How can a small helical protein grip a surface made mostly of charged side chains and exposed loop backbone? That is the problem posed by this site on UPF0386 protein VF_0869 from Aliivibrio fischeri, where a leucine and an arginine on a strand are flanked by an acidic loop and a basic, glycine-containing one. Everything said here about structures and binding outcomes is computed, not measured.

The target sequence is: MNISKQEQRVLHTLAMGGEIRRYLNEDGKLTEITCFTREGYGLSNCTMDTFKKLKNKKLISSKGGRPYRITPLGATSAQAQMNQR

The starting design, an 86-residue minibinder, is: QSPLEKFSDNLKKDAWRAAKKEFKATGDEEKALAIAGDKRAEYKAEVRKNASGKEKKEKLNAVDDAMDDAAENFLFYMRIQEEKEQ

Here is the predicted structure of the unmutated complex.
């Protein structure tokens, strides 16, 4: 699995216990996301494009309407990139 | 916006409208969520009629992804509505 430097930064934050929160407009469209560290600090450079790429690759997911968190695949993929030769 | 993204966005909007209507009418979370499931089968049947090969596979996957996404966004919506009622 190829992941960009920006995607890897986001995955690292989520692996440490962070989350991505969604914001919906009244028509149910996702208009904004914010990445938070485990400590609750918001990260200003987690872009919608990076979020969409991670979601489409199944590296993050949401369950029960809760914030997005890293998946087992996401954790494995991030570790494989760091440990590859 | 790609044609596949536009297709996906239209499906999510349609499912959202139907689920929200049911939830506002009855308050039944399970029934509102089940409507996205009914929409899934309907959309897949339409794709199977109108597309073939790689396009069919891509659109069928897009239906599943869009319906999963819509369901999770609707669960988020319902949790927010419950909080407002306090």
């Amino acid at each position: 699995m190829n992941i960009s430097k920006q995607e890897q930064r986001v995955l690292h934050t989520l692996a440490m216990g962070g989350e991505i929160r969604r914001y919906l407009n009244e028509d149910g469209k996702l208009t904004e996301i914010t990445c938070f560290t485990r400590e609750g600090y918001g990260l200003s450079n987690c872009t919608m494009d990076t979020f969409k790429k991670l979601k489409n690759k199944k590296l993050i997911s949401s369950k029960g309407g809760r914030p997005y968190r890293i998946t087992p695949l996401g954790a494995t993929s991030a570790q494989a990139q760091m440990n590859q030769r | 916006q790609s044609p596949l993204e536009k297709f996906s966005d239209n499906l999510k909007k349609d499912a959202w409208r139907a689920a929200k209507k049911e939830f506002k009418a009855t308050g039944d979370e399970e029934k509102a969520l089940a409507i996205a499931g009914d929409k899934r089968a309907e959309y897949k049947a339409e794709v199977r009629k109108n597309a073939s090969g790689k396009e069919k596979k891509e659109k069928l996957n897009a239906v599943d992804d869009a319906m999963d996404d819509a369901a999770e966004n609707f669960l988020f919506y319902m949790r927010i509505q419950e909080e407002k009622e306090q």

Two binder helices meet the target. From helix 1, Trp16 and Lys20 reach the target's acidic loop, Glu26 to Gly28. On helix 3, Asp65 and Asp69 pair with target Lys58 and Lys55, while Glu72, Asn73, Leu75 and Phe76 cover target Arg22, Leu24 and the loop from Ser62 to Gly65. Each step is made on the working design, the best so far, and judged against it.

The first step combines E72L and F76N and is predicted to diminish binding severely. Binder Glu72 had hydrogen-bonded to the backbone of target Gly64 and Gly65, and Phe76 had rested against target Arg22, Leu24 and Gly65. With both replaced, the binder cannot be placed reliably. Losing either the hydrogen bonds or the ring could be responsible.

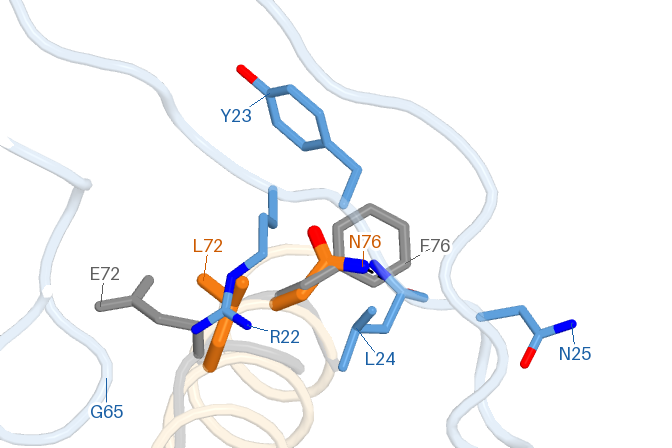
E72L and F76N near target Arg22, Leu24 and Gly65, with the old binder laid onto the new pose, old side chains in gray, new ones in orange and target residues in blue. Here and below, any dashes link polar atoms that lie close in one sampled model; the text counts only contacts that most of the models share.

R79L, further along helix 3, is predicted to be neutral. The arginine only grazes target Gly64, whereas the leucine lies against Gly65 and Arg66. Hydrogen bonds also appear from binder Trp16 to the target Glu26 backbone and from the binder Glu72 backbone to target Arg22. These additions bring no evident advantage, and Arg79 stays.

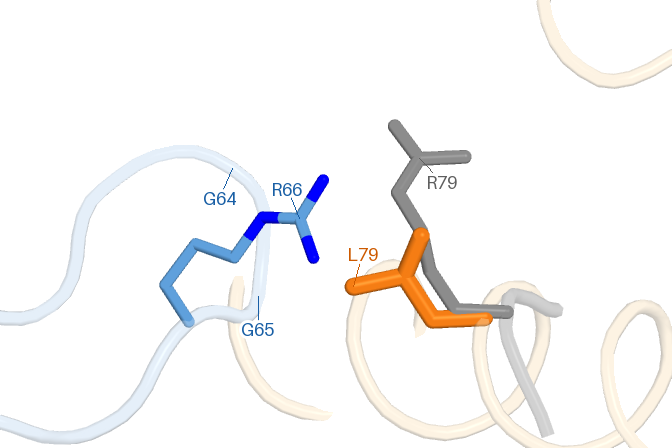
R79L beside target Gly64, Gly65 and Arg66.

Pairing W16F with L75M is predicted to boost binding. The phenylalanine covers target Leu24, Asp27 and Gly28 as the tryptophan did, and the methionine inherits the leucine's contact with target Gly64. The gains lie nearby: binder Lys13 now touches target Asp27, binder Arg17 forms a salt bridge with it, and the Glu72 backbone bonds to target Arg22. A smaller ring may let helix 1 settle against the acidic loop, although the two mutations cannot be separated. Both enter the working design.

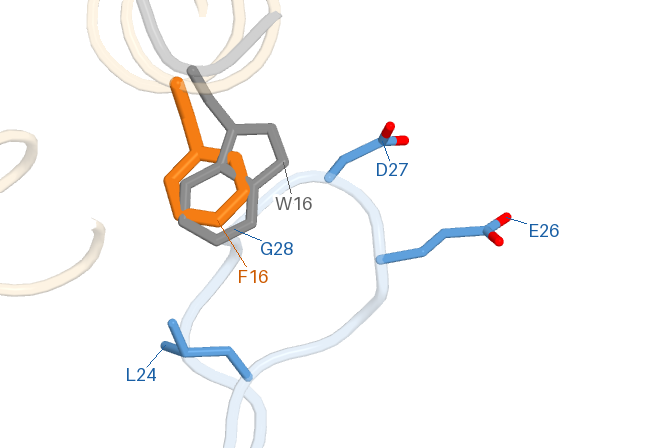
W16F with target Leu24, Glu26, Asp27 and Gly28.

K20V with D69W is predicted to be strongly deleterious. Valine cannot replace the lysine's hydrogen bond to the backbone of target Glu26, and tryptophan puts a bulky, uncharged ring where the aspartate paired with target Lys55. Each helix thus gives up a polar link, and no convincing arrangement of the complex emerges. Which loss matters more is unresolved.

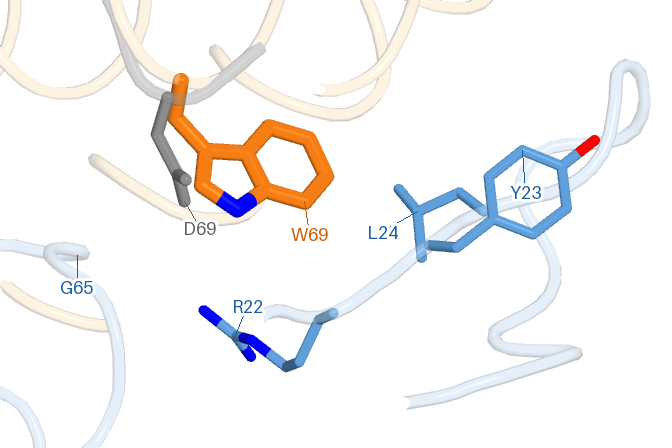
D69W, with the old binder laid onto the new pose and target Arg22, Tyr23, Leu24 and Gly65 drawn.

For F16Y together with R17N, the prediction is essentially no change in binding. Tyrosine keeps the ring contacts with target Leu24, Asp27 and Gly28. Binder Asn17 hydrogen-bonds to Asp27 while Lys13 takes over the salt bridge, which may compensate for the missing arginine. On helix 3, the Glu72 backbone lets go of target Arg22, and Arg79 leaves target Gly65. Neither mutation is kept.

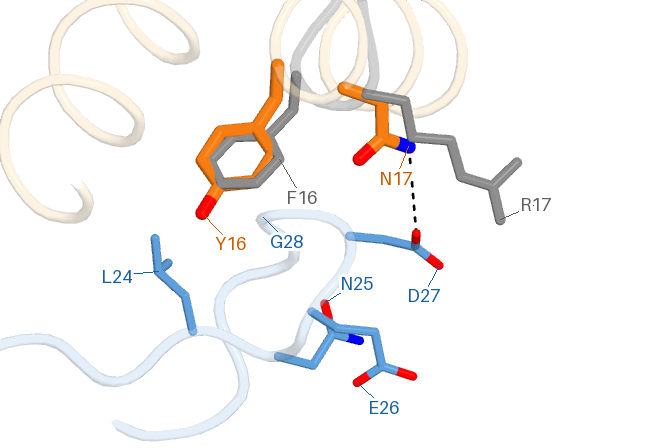
F16Y and R17N alongside target residues Leu24 to Gly28.

On its own, N73D is predicted to diminish binding. Locally the exchange looks attractive, since a hydrogen bond to target Arg22 becomes a salt bridge and the contact with Leu24 survives. Over on helix 1, however, Lys13 and Arg17 both lose target Asp27. Perhaps the new charge shifts the binder, or costs more to strip of water than the pairing repays. Asn73 remains.

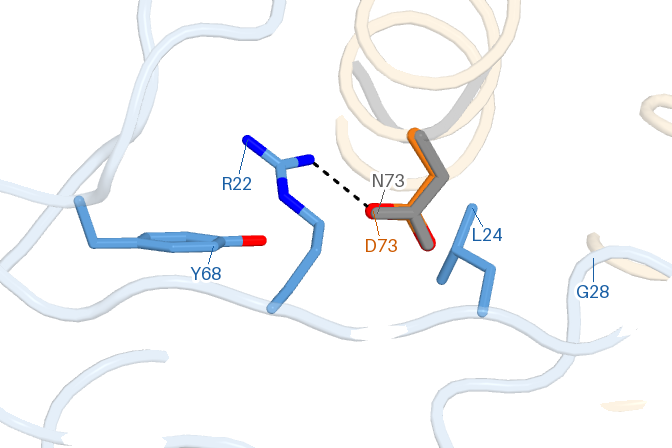
N73D among target Arg22, Leu24, Gly28 and Tyr68.

Next come E72W and F76L, which are predicted to be highly deleterious. The glutamate had hydrogen-bonded to target Ser62 and the backbone of Gly64 and Gly65, a network that a large indole is unlikely to reproduce. Leucine also lacks the flat face that Phe76 offered target Arg22 and Leu24. The modelled binder finds no dependable position, and the pair is dropped.

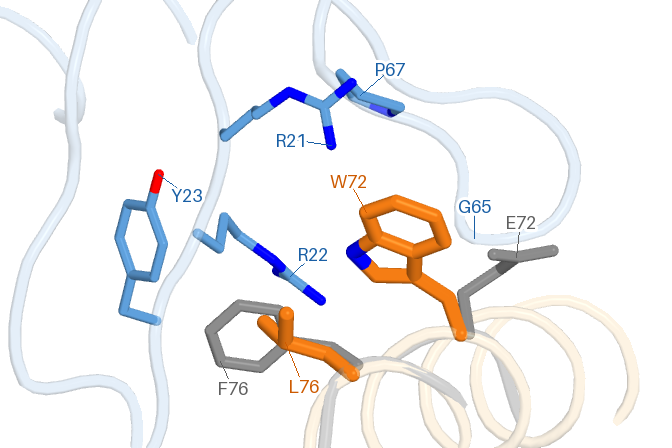
E72W and F76L, with the old binder laid onto the new pose, near target Arg22, Tyr23, Gly65 and Pro67.

Combining K20R and E72L is predicted to diminish binding sharply, leaving the geometry of the complex uncertain. Arginine keeps the lysine's charge and could in principle still bond to the target Glu26 backbone, but a leucine side chain offers the glycine loop no hydrogen bonds. Suspicion falls on binder position 72, since all three variants with a hydrophobic residue there fare badly, though each carries a second mutation.

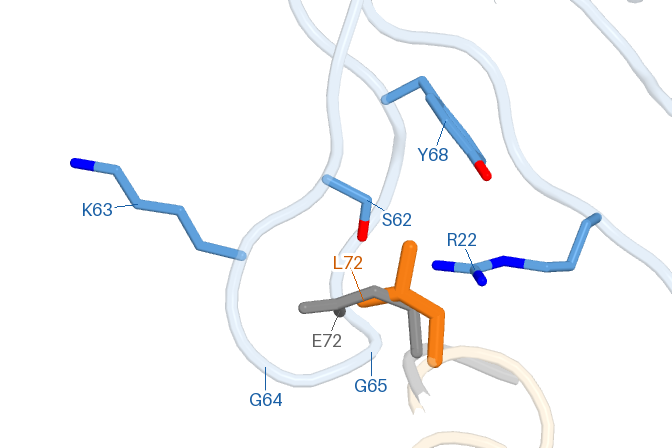
E72L with target Arg22, Ser62 to Gly65 and Tyr68.

The single mutation F16M is predicted to be severely deleterious. Methionine reaches target Gly28 but loses Leu24 and Asp27. The links from binder Lys13 and Arg17 to Asp27 go too, as does the Glu72 backbone bond to target Arg22. New bonds from binder Lys20 and Arg79 to the target backbone do not compensate. A rigid ring probably braces this region in a way that a flexible chain cannot.

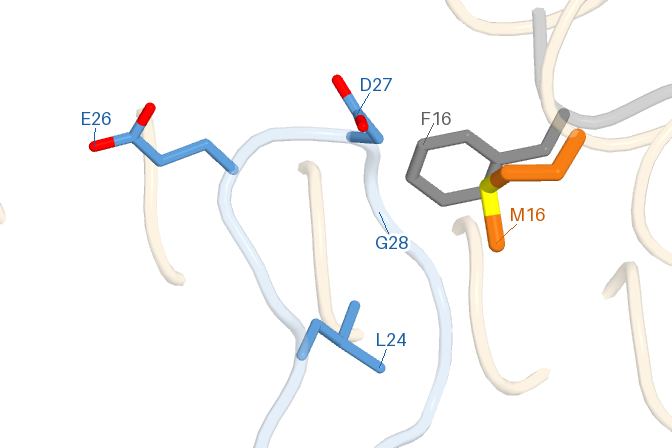
F16M beside target Leu24, Glu26, Asp27 and Gly28.

At the same position, F16I is predicted to diminish binding greatly. Where phenylalanine spanned target Leu24 and the acidic loop, the short, branched isoleucine yields no trustworthy interface. Hydrophobicity alone appears insufficient here, and the working design keeps Phe16.

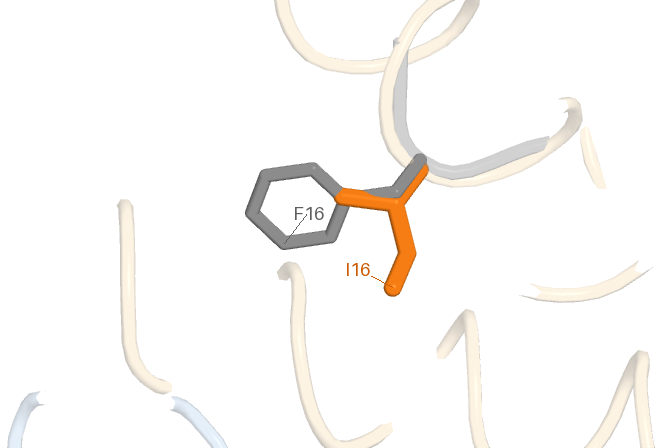
F16I, with the old binder laid onto the new pose.

E72D is predicted to be slightly beneficial. Shorter by one methylene, aspartate preserves the hydrogen bonds to target Ser62 and the Gly64 and Gly65 backbone. It gives up contact with target Lys63 and engages Arg22 through a salt bridge in place of a backbone hydrogen bond. The compact side chain seems to fit well between strand and loop, and it joins the working design.

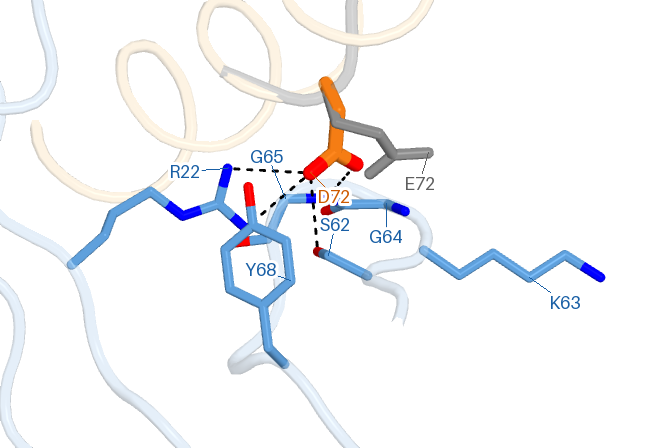
E72D amid target Arg22, Ser62, Lys63, Gly64 and Gly65.

D72N with E85A is predicted to boost binding a little. Binder Asn72 hydrogen-bonds to target Arg22 and to both the side chain and backbone of Ser62, relinquishing the salt bridge and the glycine bonds. An amide can donate as well as accept, which may explain the rearrangement. Binder position 85 has no consistent target contact before or after, but its contribution cannot be excluded. Both mutations are carried forward.

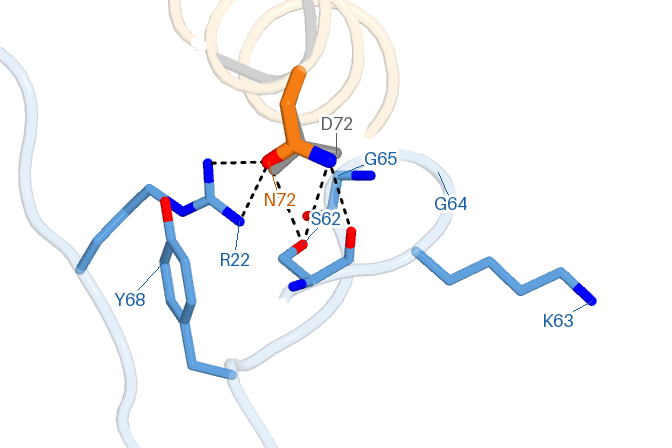
D72N with target Arg22, the Ser62 to Gly65 loop and Tyr68.

Reverting one of them with N72D is predicted to be neutral. Aspartate recovers the salt bridge to target Arg22 and the bonds to the glycine backbone, while binder Arg79 loses contact with target Arg66. With Ala85 present, the two short side chains look interchangeable, so the preceding small gain cannot safely be credited to the amide. Asn72 stays.

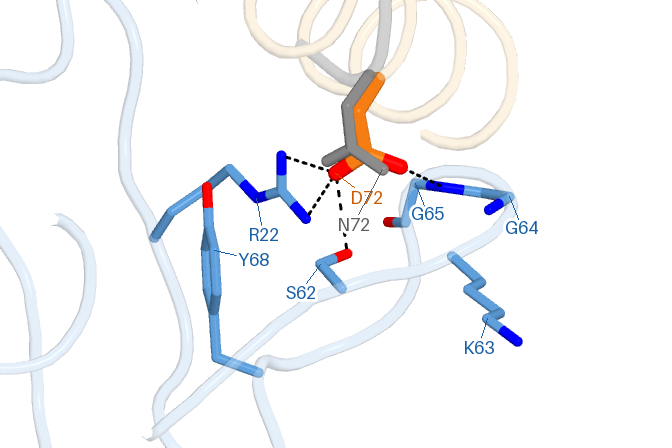
N72D next to target Arg22, Ser62, Gly64 and Gly65.

F16K plus M75A is predicted to be very deleterious. Lysine might seem a natural partner for the acidic loop, but it removes the ring that lay across target Leu24, Asp27 and Gly28, while alanine trims the side chain that touched target Gly64. No well-defined complex results. Loss of the ring is a plausible cause given the single mutations at position 16, although M75A may contribute.

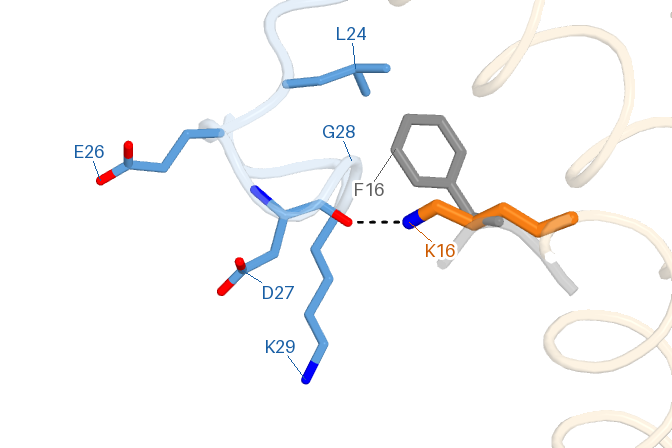
F16K with target Leu24 and Glu26 to Lys29.

The best design overall carries W16F, E72N, L75M and E85A, has a confidently modelled interface, and is predicted to bind far better than the start. Its sequence is: QSPLEKFSDNLKKDAFRAAKKEFKATGDEEKALAIAGDKRAEYKAEVRKNASGKEKKEKLNAVDDAMDDAANNFMFYMRIQEEKAQ

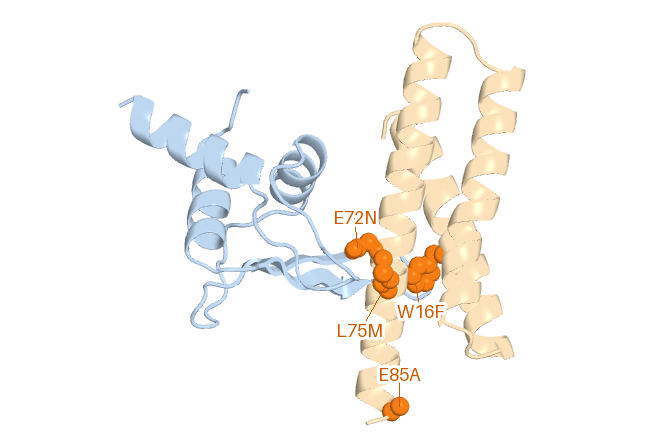
The whole final complex, with the target in pale blue, the binder in pale orange and side chains that differ from the start as orange spheres.

For this target, the predictions favor an aromatic ring at binder position 16, phenylalanine or probably tyrosine, lying across target Leu24 and the acidic loop, with a basic neighbor at 13 or 17 to pair with target Asp27. At binder position 72 they favor a short polar side chain, asparagine or aspartate, linking target Arg22 and Ser62, and at 73 they prefer neutral asparagine to aspartate. Binder Lys20, Asp69, Met75 and Phe76 supply a bond to target backbone, a salt bridge and packing, and seem worth keeping, although none is tested alone. Position 79 is more forgiving, accepting arginine or leucine. The choices to avoid are a nonaromatic residue at 16 and, on the evidence of paired mutations, a hydrophobic one at 72.